# Nanobody substitutions against an oyster fibrinogen-domain protein

The target is a fibrinogen C-terminal domain-containing protein from Crassostrea gigas.

Target sequence: MVFTGNDMLHRLTSLKPQELRVDMERFNGEKAYAVYSRFSVGDEASKYKLEVQGNSGNAGDSLDYNNNMKFSTRDQDNDRWDSSNCAVKYRSAGWFNDCYHANPNGEYADSEKTGGKYIYWYHWKNSVISLKSIQLMIRPRA

Starting nanobody binder, numbered sequentially along the chain: QVQLVESGGGLVQAEGSLRLSCLVSGDVLHLHPVGWYRQAPGKQREFVARIDFFGDTDYADSVRGRFTISKDNSKKTLYLQMGSLQPEDTAVYYCRLNGYRDYWGQGTQVTVSS

Predicted complex (target, then binder):
């Protein structure tokens, strides 16, 4: 999922039920995926609250920790880290708890690296090693 | 079910040391930020130290350089090594795990005599 604007995500996910699919690949060529049969983003009044449910796939559920979280940016701290700002520390934006188990909007690395700022999906192999690619896609449920 | 049990509190003279332990039930210590808070009589609970999911530590200014937070995931235990203790450190110390919701221990009393 490319950040295409939370207002657009809200409109798309409120019009019809949406499924989220996340495809990922490691630098060694291994691939995995996660599916969420329900994906929605709330309106601006809700601070674009994330809903993800119905996880399946072989990458594990690294978004559950951020389910029901509000969207945070460097300028708007809505996370559950009461003394600081996840978006500032990791130079990112997202539906942060304190802070996350997956960082699909993180800094891209061109080789395997570790660190909270990079793109990773923890529950795939219980690892924070950066991914070669990640793609988030939504589609209407059939 | 997540439960947190503190131990290691007690009476210590100023400039002394104590080590607090927090046993975390379940297999969750490695997944969430964990830390220590304290509450002195008549005051609000205040932050002391934490370790986040990535292992980064943070400390309140009043304890930086004197206290060290650490954890041992295999023993499911969070620690707070307290050095150079002063009477102002007297408080009930609480262990916290910031998971899908907040989990708190019962607290352990630390009393620093002058």
């Amino acid at each position: 999922m490319v950040f295409t604007g939370n207002d657009m995500l809200h409109r798309l996910t409120s019009l019809k039920p949406q499924e989220l699919r996340v495809d990922m690949e490691r630098f060694n060529g291994e691939k995995a995926y996660a599916v969420y049969s329900r994906f929605s983003v709330g309106d601006e009044a809700s601070k674009y609250k994330l809903e993800v449910q119905g996880n399946s796939g072989n990458a594990g559920d690294s978004l559950d920790y951020n389910n029901n979280m509000k969207f945070s940016t460097r300028d708007q701290d809505n996370d559950r880290w009461d003394s600081s700002n996840c978006a500032v520390k990791y130079r990112s934006a997202g539906w942060f708890n304190d802070c996350y188990h997956a960082n699909p909007n993180g800094e891209y690395a061109d080789s395997e690296k570790t660190g909270g700022k990079y793109i990773y999906w923890y529950h795939w192999k219980n690892s924070v090693i950066s991914l070669k690619s990640i793609q988030l896609m939504i589609r209407p449920r059939a | 079910q997540v439960q947190l049990v503190e131990s290691g509190g007690g009476l210590v003279q100023a400039e002394g040391s104590l080590r607090l332990s927090c046993l975390v039930s379940g297999d969750v210590l490695h997944l969430h930020p964990v830390g220590w808070y304290r509450q002195a009589p008549g005051k609000q609970r205040e932050f002391v130290a934490r370790i986040d999911f990535f292992g980064d530590t943070d400390y309140a200014d009043s304890v930086r350089g004197r206290f060290t937070i650490s954890k041992d995931n295999s023993k499911k235990t969070l620690y707070l090594q307290m050095g150079s203790l002063q009477p102002e450190d007297t408080a009930v110390y609480y262990c916290r795990l910031n998971g899908y919701r907040d989990y708190w221990g019962q607290g352990t009393q630390v009393t620093v005599s002058s």

All structures and binding effects here are computed, and none has been tested experimentally.

## Step 1: p.Asp52Leu and p.Phe53Tyr

Q: What do p.Asp52Leu and p.Phe53Tyr do in the binder's CDR2?

A: Predicted affinity is lower, so the starting design remains the current lead. Binder Asp52 forms a salt bridge with target Lys89 and a hydrogen bond with Tyr90, neither of which leucine can make. Binder Phe53 rests against target His101, Tyr120, Tyr122 and Val128. The variant cannot be placed reliably, leaving its contacts unknown.

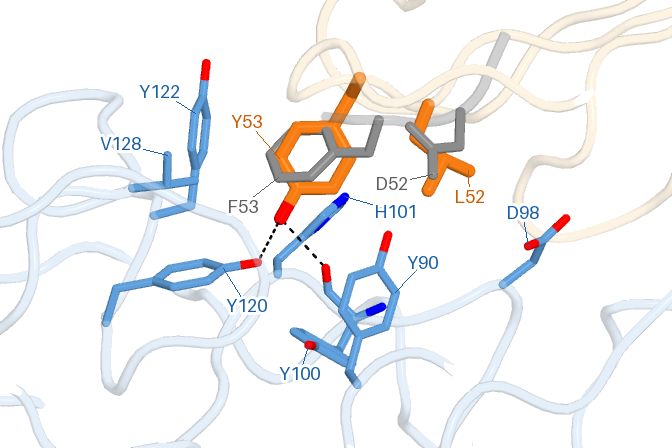
The p.Phe53Tyr and p.Asp52Leu sites near target Tyr90, His101 and Tyr122, with old side chains gray, new ones orange and target residues blue. Each close-up shows one of several predicted models, with close polar atoms joined by dashes; the text follows the consensus of the predictions, so the two can differ.

## Step 2: p.Arg50Phe and p.Asn98His

Q: How does p.Arg50Phe in CDR2 fare with p.Asn98His in CDR3?

A: The pair is predicted to be harmful and is dropped. Binder Arg50 lies against target Trp81 and pairs with Asp98, while binder Asn98 hydrogen-bonds to target Tyr65, Arg80 and Asp98. Losing the positive charge may matter, but no dependable binding geometry emerges.

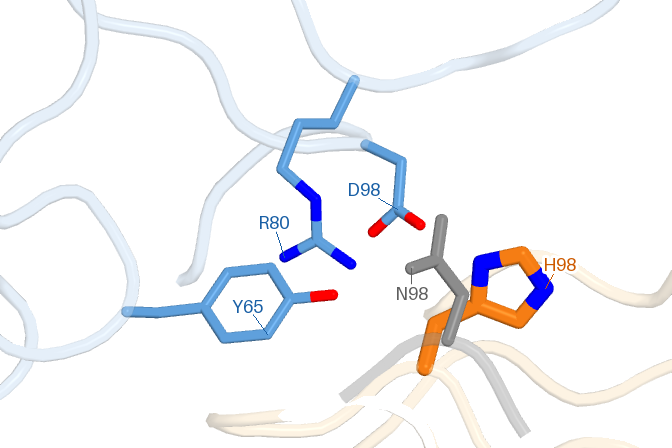
The p.Asn98His site with target Tyr65, Arg80 and Asp98.

## Step 3: p.Asp58Glu and p.Asn98Arg

Q: What follows from p.Asp58Glu in CDR2 and p.Asn98Arg in CDR3?

A: The modelled interaction gets stronger, and both enter the current lead. Binder Asp58 had no stable contact, whereas the longer glutamate hydrogen-bonds to target Trp81 and Ser83. Binder Arg98 adds salt bridges to target Asp82 and Asp98, despite lying near the like-charged Arg80. Either substitution could explain the gain.

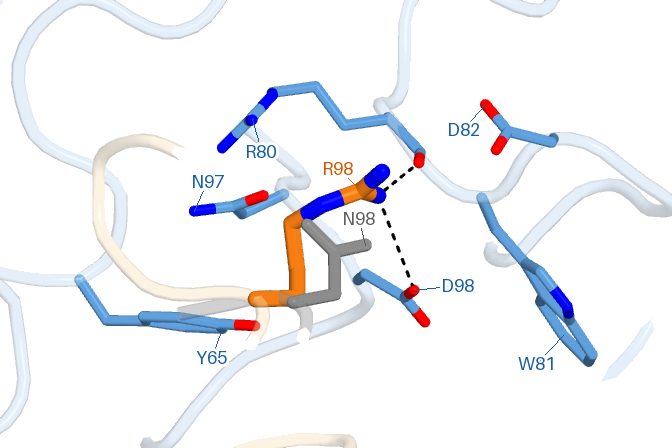
The p.Asn98Arg site with target Arg80, Asp82 and Asp98.

## Step 4: p.Tyr100Thr

Q: What happens with p.Tyr100Thr in CDR3?

A: It is predicted to be beneficial and is carried forward. Binder Tyr100 had lost its packing against target Asp64 and Tyr65 in the previous step. Threonine keeps the backbone hydrogen bond to target Arg80 and settles against Tyr65, suggesting that a compact side chain fits more easily.

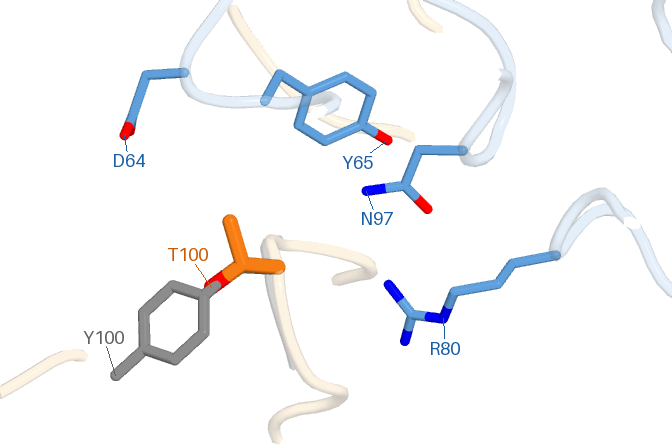
The p.Tyr100Thr site with target Asp64, Tyr65 and Arg80.

## Step 5: p.Leu31Ser and p.Phe54His

Q: What is the effect of p.Leu31Ser in CDR1 with p.Phe54His in CDR2?

A: Predicted affinity is higher, and both are kept. Like leucine, binder Ser31 touches target Tyr122 and bonds to His101 through its backbone. Binder His54 gives up phenylalanine's packing on target Tyr90 and Val128, but stays against Gly116 and Tyr120, and its polar ring hydrogen-bonds to Tyr120. Binder His30 also gains packing and a hydrogen bond with target Tyr122. The two contributions cannot be separated.

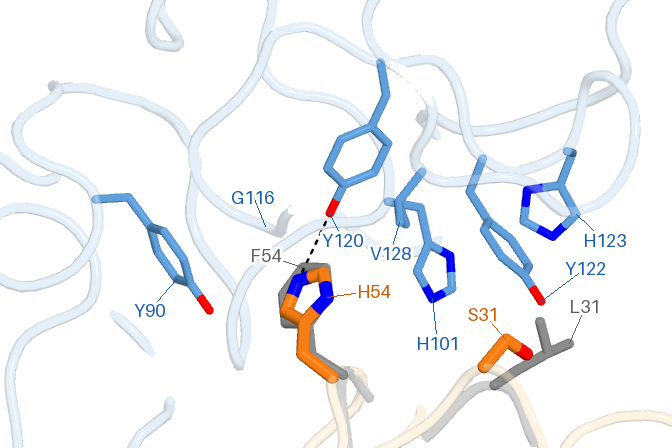
The p.Phe54His and p.Leu31Ser sites with target His101, Tyr120 and Tyr122.

## Step 6: p.Ser31Val

Q: How does p.Ser31Val change things?

A: The modelled interaction gets weaker, so serine stays. Valine preserves the contacts with target His101 and Tyr122, but binder His30 loses its hold on Tyr122. The branched side chain may disturb its neighbour.

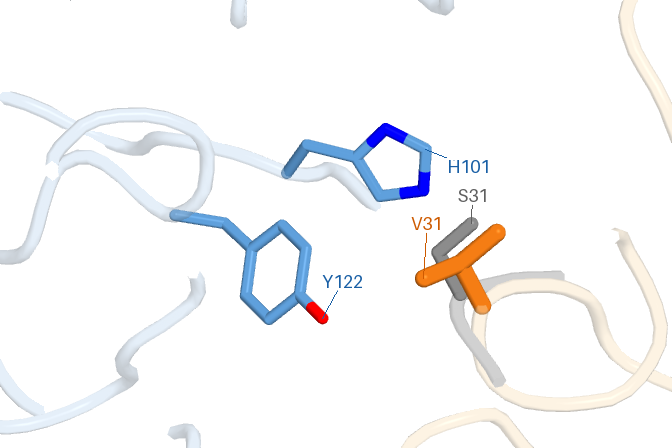
The p.Ser31Val site with target His101 and Tyr122.

## Step 7: p.Pro33Glu and p.Arg98Ala

Q: What comes of p.Pro33Glu in CDR1 with p.Arg98Ala?

A: They are predicted to be strongly deleterious and are discarded. Binder Pro33 sits against target Asp98, where glutamate could be repelled. Alanine cannot supply binder Arg98's salt bridges to target Asp82 and Asp98. These reasons remain inferences, as the variant's placement is uncertain.

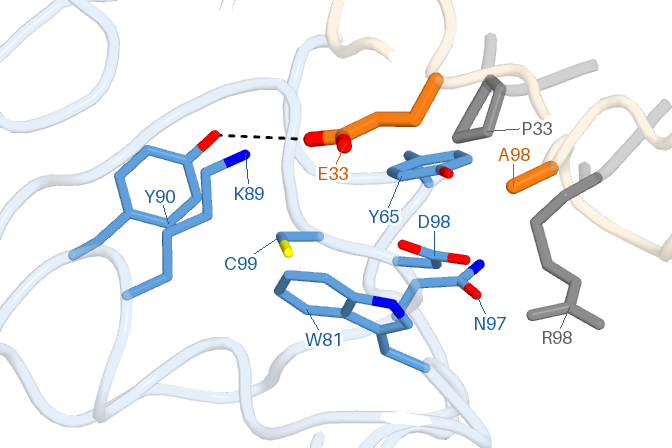
The p.Arg98Ala and p.Pro33Glu sites with target Tyr65, Trp81 and Asp98.

## Step 8: p.Ser31Asn and p.Gly99Ser

Q: Where does p.Ser31Asn with p.Gly99Ser in CDR3 leave the design?

A: Predicted affinity falls, and the current lead stands. Binder Asn31 retains the contacts with target His101 and Tyr122, and binder Ser99 keeps glycine's backbone hydrogen bonds to target Arg80 and Asn97. The contacts do not explain the decline.

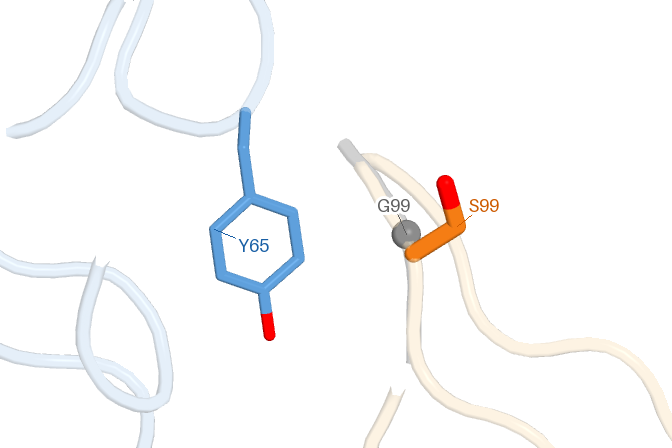
The p.Gly99Ser site with target Tyr65.

## Step 9: p.Phe53Met and p.Asp102Val

Q: How do p.Phe53Met in CDR2 and p.Asp102Val in CDR3 fare?

A: Together they are predicted to be helpful, and both join the current lead. Flexible Met53 keeps phenylalanine's packing on target His101 and Tyr122, but not on Tyr120 or Val128. Binder Val102 forfeits aspartate's salt bridge to target Arg80. Elsewhere, binder Arg96 regains a salt bridge to target Asp82, while binder Arg98 loses contact with target Asp98. These mostly lost contacts offer no clear reason for the gain.

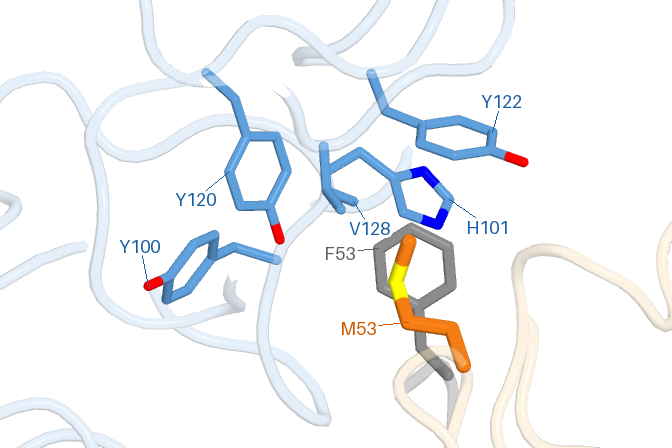
The p.Phe53Met site with target His101, Tyr120, Tyr122 and Val128.

## Step 10: p.Val34Ile

Q: What does p.Val34Ile do in CDR1?

A: It is predicted to be neutral and is not adopted. Neither of these similar hydrophobic side chains makes lasting contact with the target.

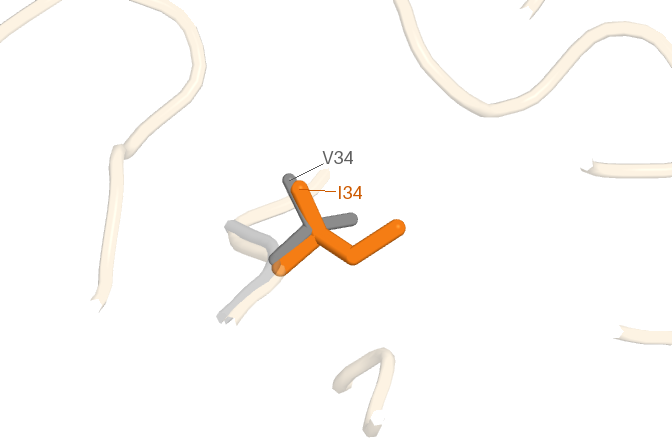
The p.Val34Ile site, with no target residue close enough to be drawn.

## Step 11: p.Ser31Ala

Q: And p.Ser31Ala?

A: This is predicted to be harmless but no improvement, so serine remains. Alanine keeps the backbone bond to target His101 and the packing on Tyr122. Given the valine result, small size seems more important here than a hydroxyl.

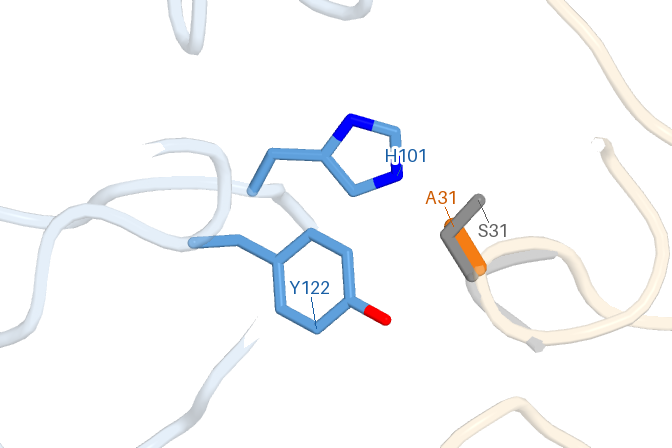
The p.Ser31Ala site with target His101 and Tyr122.

## Step 12: p.Met53Ala and p.Thr100Ser

Q: What results from p.Met53Ala with p.Thr100Ser?

A: The modelled interaction gets much weaker, and neither is kept. Binder Ala53 no longer reaches target His101 or Tyr122. Binder Thr100 now only grazes target Asp64, Tyr65 and Asn97, and serine brushes Asn97 alone. Lost packing at position 53 is the likelier cause, though it is not isolated.

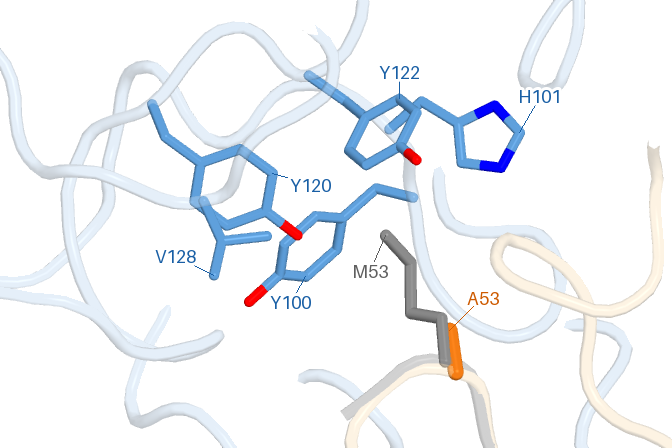
The p.Met53Ala site with target His101 and Tyr122.

## Step 13: p.His54Phe and p.Thr100Tyr

Q: What if p.His54Phe and p.Thr100Tyr restore the starting residues?

A: Predicted affinity is far lower, so the current lead is unchanged. Binder Phe54 covers target Gly116, Tyr120 and Val128, as histidine does by now, and adds Gly115, but cannot hydrogen-bond to Tyr120. Binder Tyr100 trades threonine's light contacts for a hydrogen bond to target Asn68. The outcome agrees with steps 4 and 5.

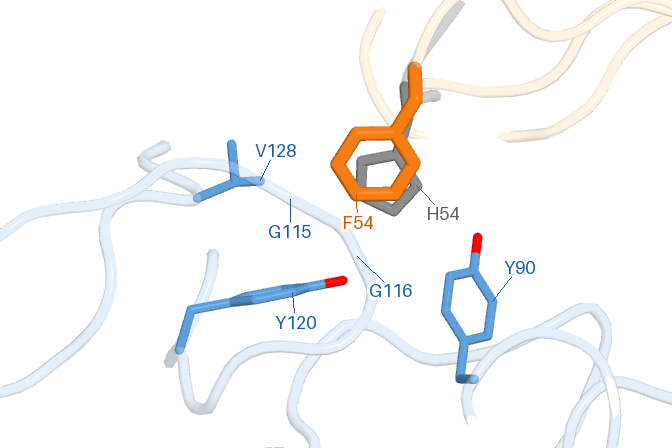
The p.His54Phe site with target Gly115, Gly116, Tyr120 and Val128.

## Step 14: p.Asp56Glu and p.Arg96Glu

Q: What happens with p.Asp56Glu in CDR2 and p.Arg96Glu in CDR3?

A: The combination is predicted to be deleterious and is set aside. Binder Glu56 preserves aspartate's salt bridge to target Lys89. Reversing the charge of binder Arg96 removes its salt bridge to target Asp82, which plausibly accounts for the loss.

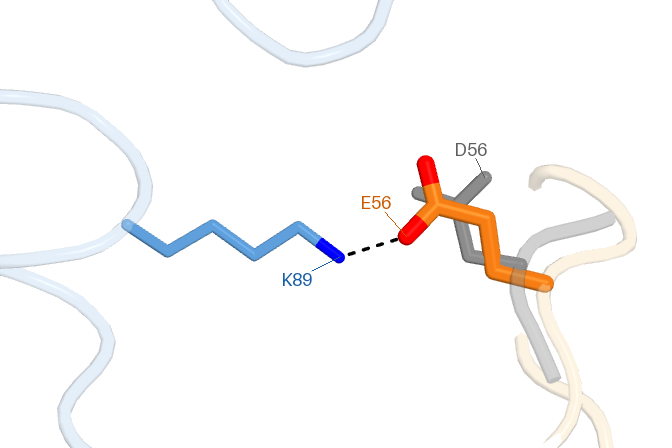
The p.Asp56Glu site with target Lys89.

## Step 15: p.Ser31Leu and p.Arg98Asn

Q: How does the design respond to the reversions p.Ser31Leu and p.Arg98Asn?

A: Its modelled interaction weakens greatly, and both are rejected. Binder Leu31 adds packing on target His101, but binder His30 loses its hydrogen bond to target Tyr122. Binder Asn98 replaces arginine's packing on target Arg80 with hydrogen bonds to Tyr65 and Asp98, while binder Gly99 loses its bond to target Asn97. Disturbed neighbours may outweigh the new contacts.

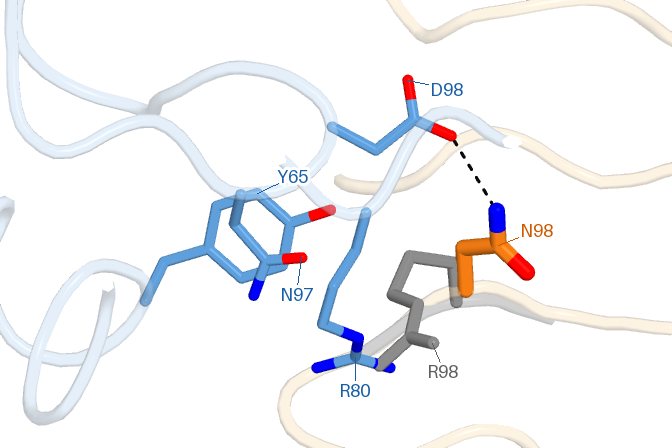
The p.Arg98Asn site with target Tyr65, Arg80, Asn97 and Asp98.

## Step 16: p.Pro33Leu and p.Asp56Glu

Q: What does p.Pro33Leu do alongside p.Asp56Glu?

A: The pair is predicted to be very harmful and is dropped. In the current lead, binder Pro33 touches target Asp98 and binder Asp56 pairs with target Lys89. The variant has no trustworthy placement. Since Glu56 kept that salt bridge in step 14, suspicion falls on losing proline, whose rigidity may shape CDR1.

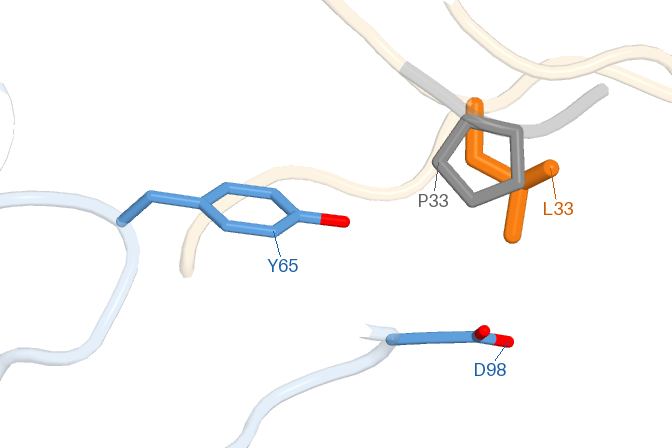
The p.Pro33Leu site with target Tyr65 and Asp98.

## Step 17: p.Ser31Val and p.Asp56Tyr

Q: What is the outcome of p.Ser31Val with p.Asp56Tyr?

A: Predicted affinity drops, and neither is retained. Binder Val31, already unfavorable alone, keeps serine's contacts and adds packing on target His101. Binder Tyr56 leans on target Trp81 instead of pairing with Lys89, and binder Asp52 loses its Lys89 salt bridge too. Packing apparently does not make up for those charge pairs, although valine may share the blame.

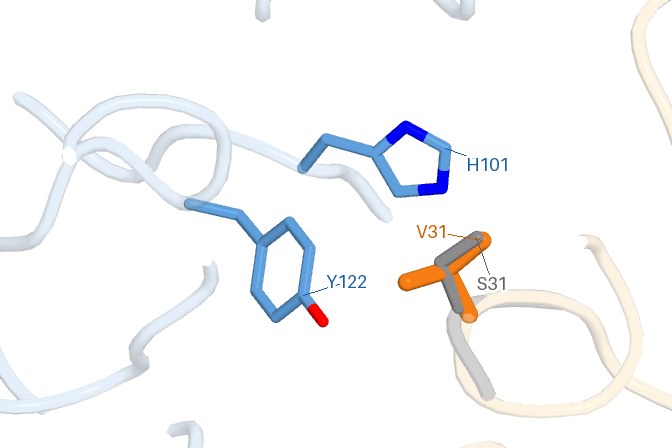
The p.Ser31Val site with target His101 and Tyr122.

## The resulting design

The best design comes from step 9 and carries p.Leu31Ser, p.Phe53Met, p.Phe54His, p.Asp58Glu, p.Asn98Arg, p.Tyr100Thr and p.Asp102Val. Its predicted affinity is far higher than the starting design's, with moderate confidence in the modelled interface.

Final sequence: QVQLVESGGGLVQAEGSLRLSCLVSGDVLHSHPVGWYRQAPGKQREFVARIDMHGDTEYADSVRGRFTISKDNSKKTLYLQMGSLQPEDTAVYYCRLRGTRVYWGQGTQVTVSS

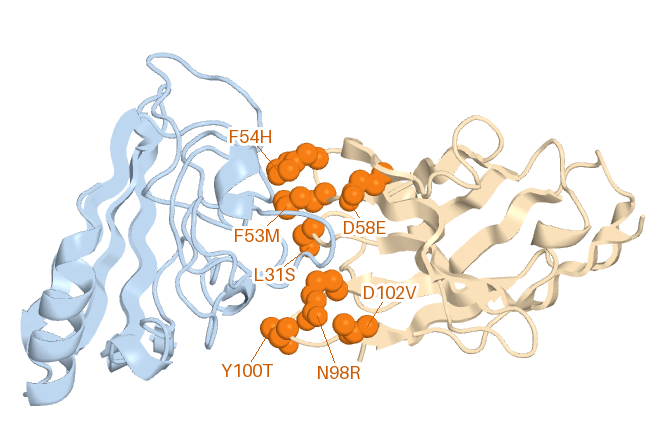
The whole final complex, with the target pale blue, the binder pale orange and side chains that differ from the start as orange spheres.

## What this target wants from a binder

The predictions favor matching the target's charges: acidic binder residues at 52 and 56 for target Lys89, binder Arg50 for target Asp98, and binder Arg96 for target Asp82. Binder Glu58 reaches target Trp81 and Ser83. Arginine is also favored at binder position 98, although it finishes against target Arg80 without its earlier salt bridges.

Around target His101, Tyr120 and Tyr122, the models favor a small residue at binder position 31 beside His30, a sizeable hydrophobic one such as methionine at 53, and a hydrogen-bonding histidine at 54. Binder Pro33, Gly99 and a compact Thr100 complete the pattern.

The predictions argue against bulk at binder positions 31 and 100, alanine at 53, replacing Pro33 or Arg98, and breaking the charge pairs with target Lys89, Asp82 and Asp98. Most of these preferences rest on paired substitutions, so the single changes at 31 and 100 provide the clearest evidence.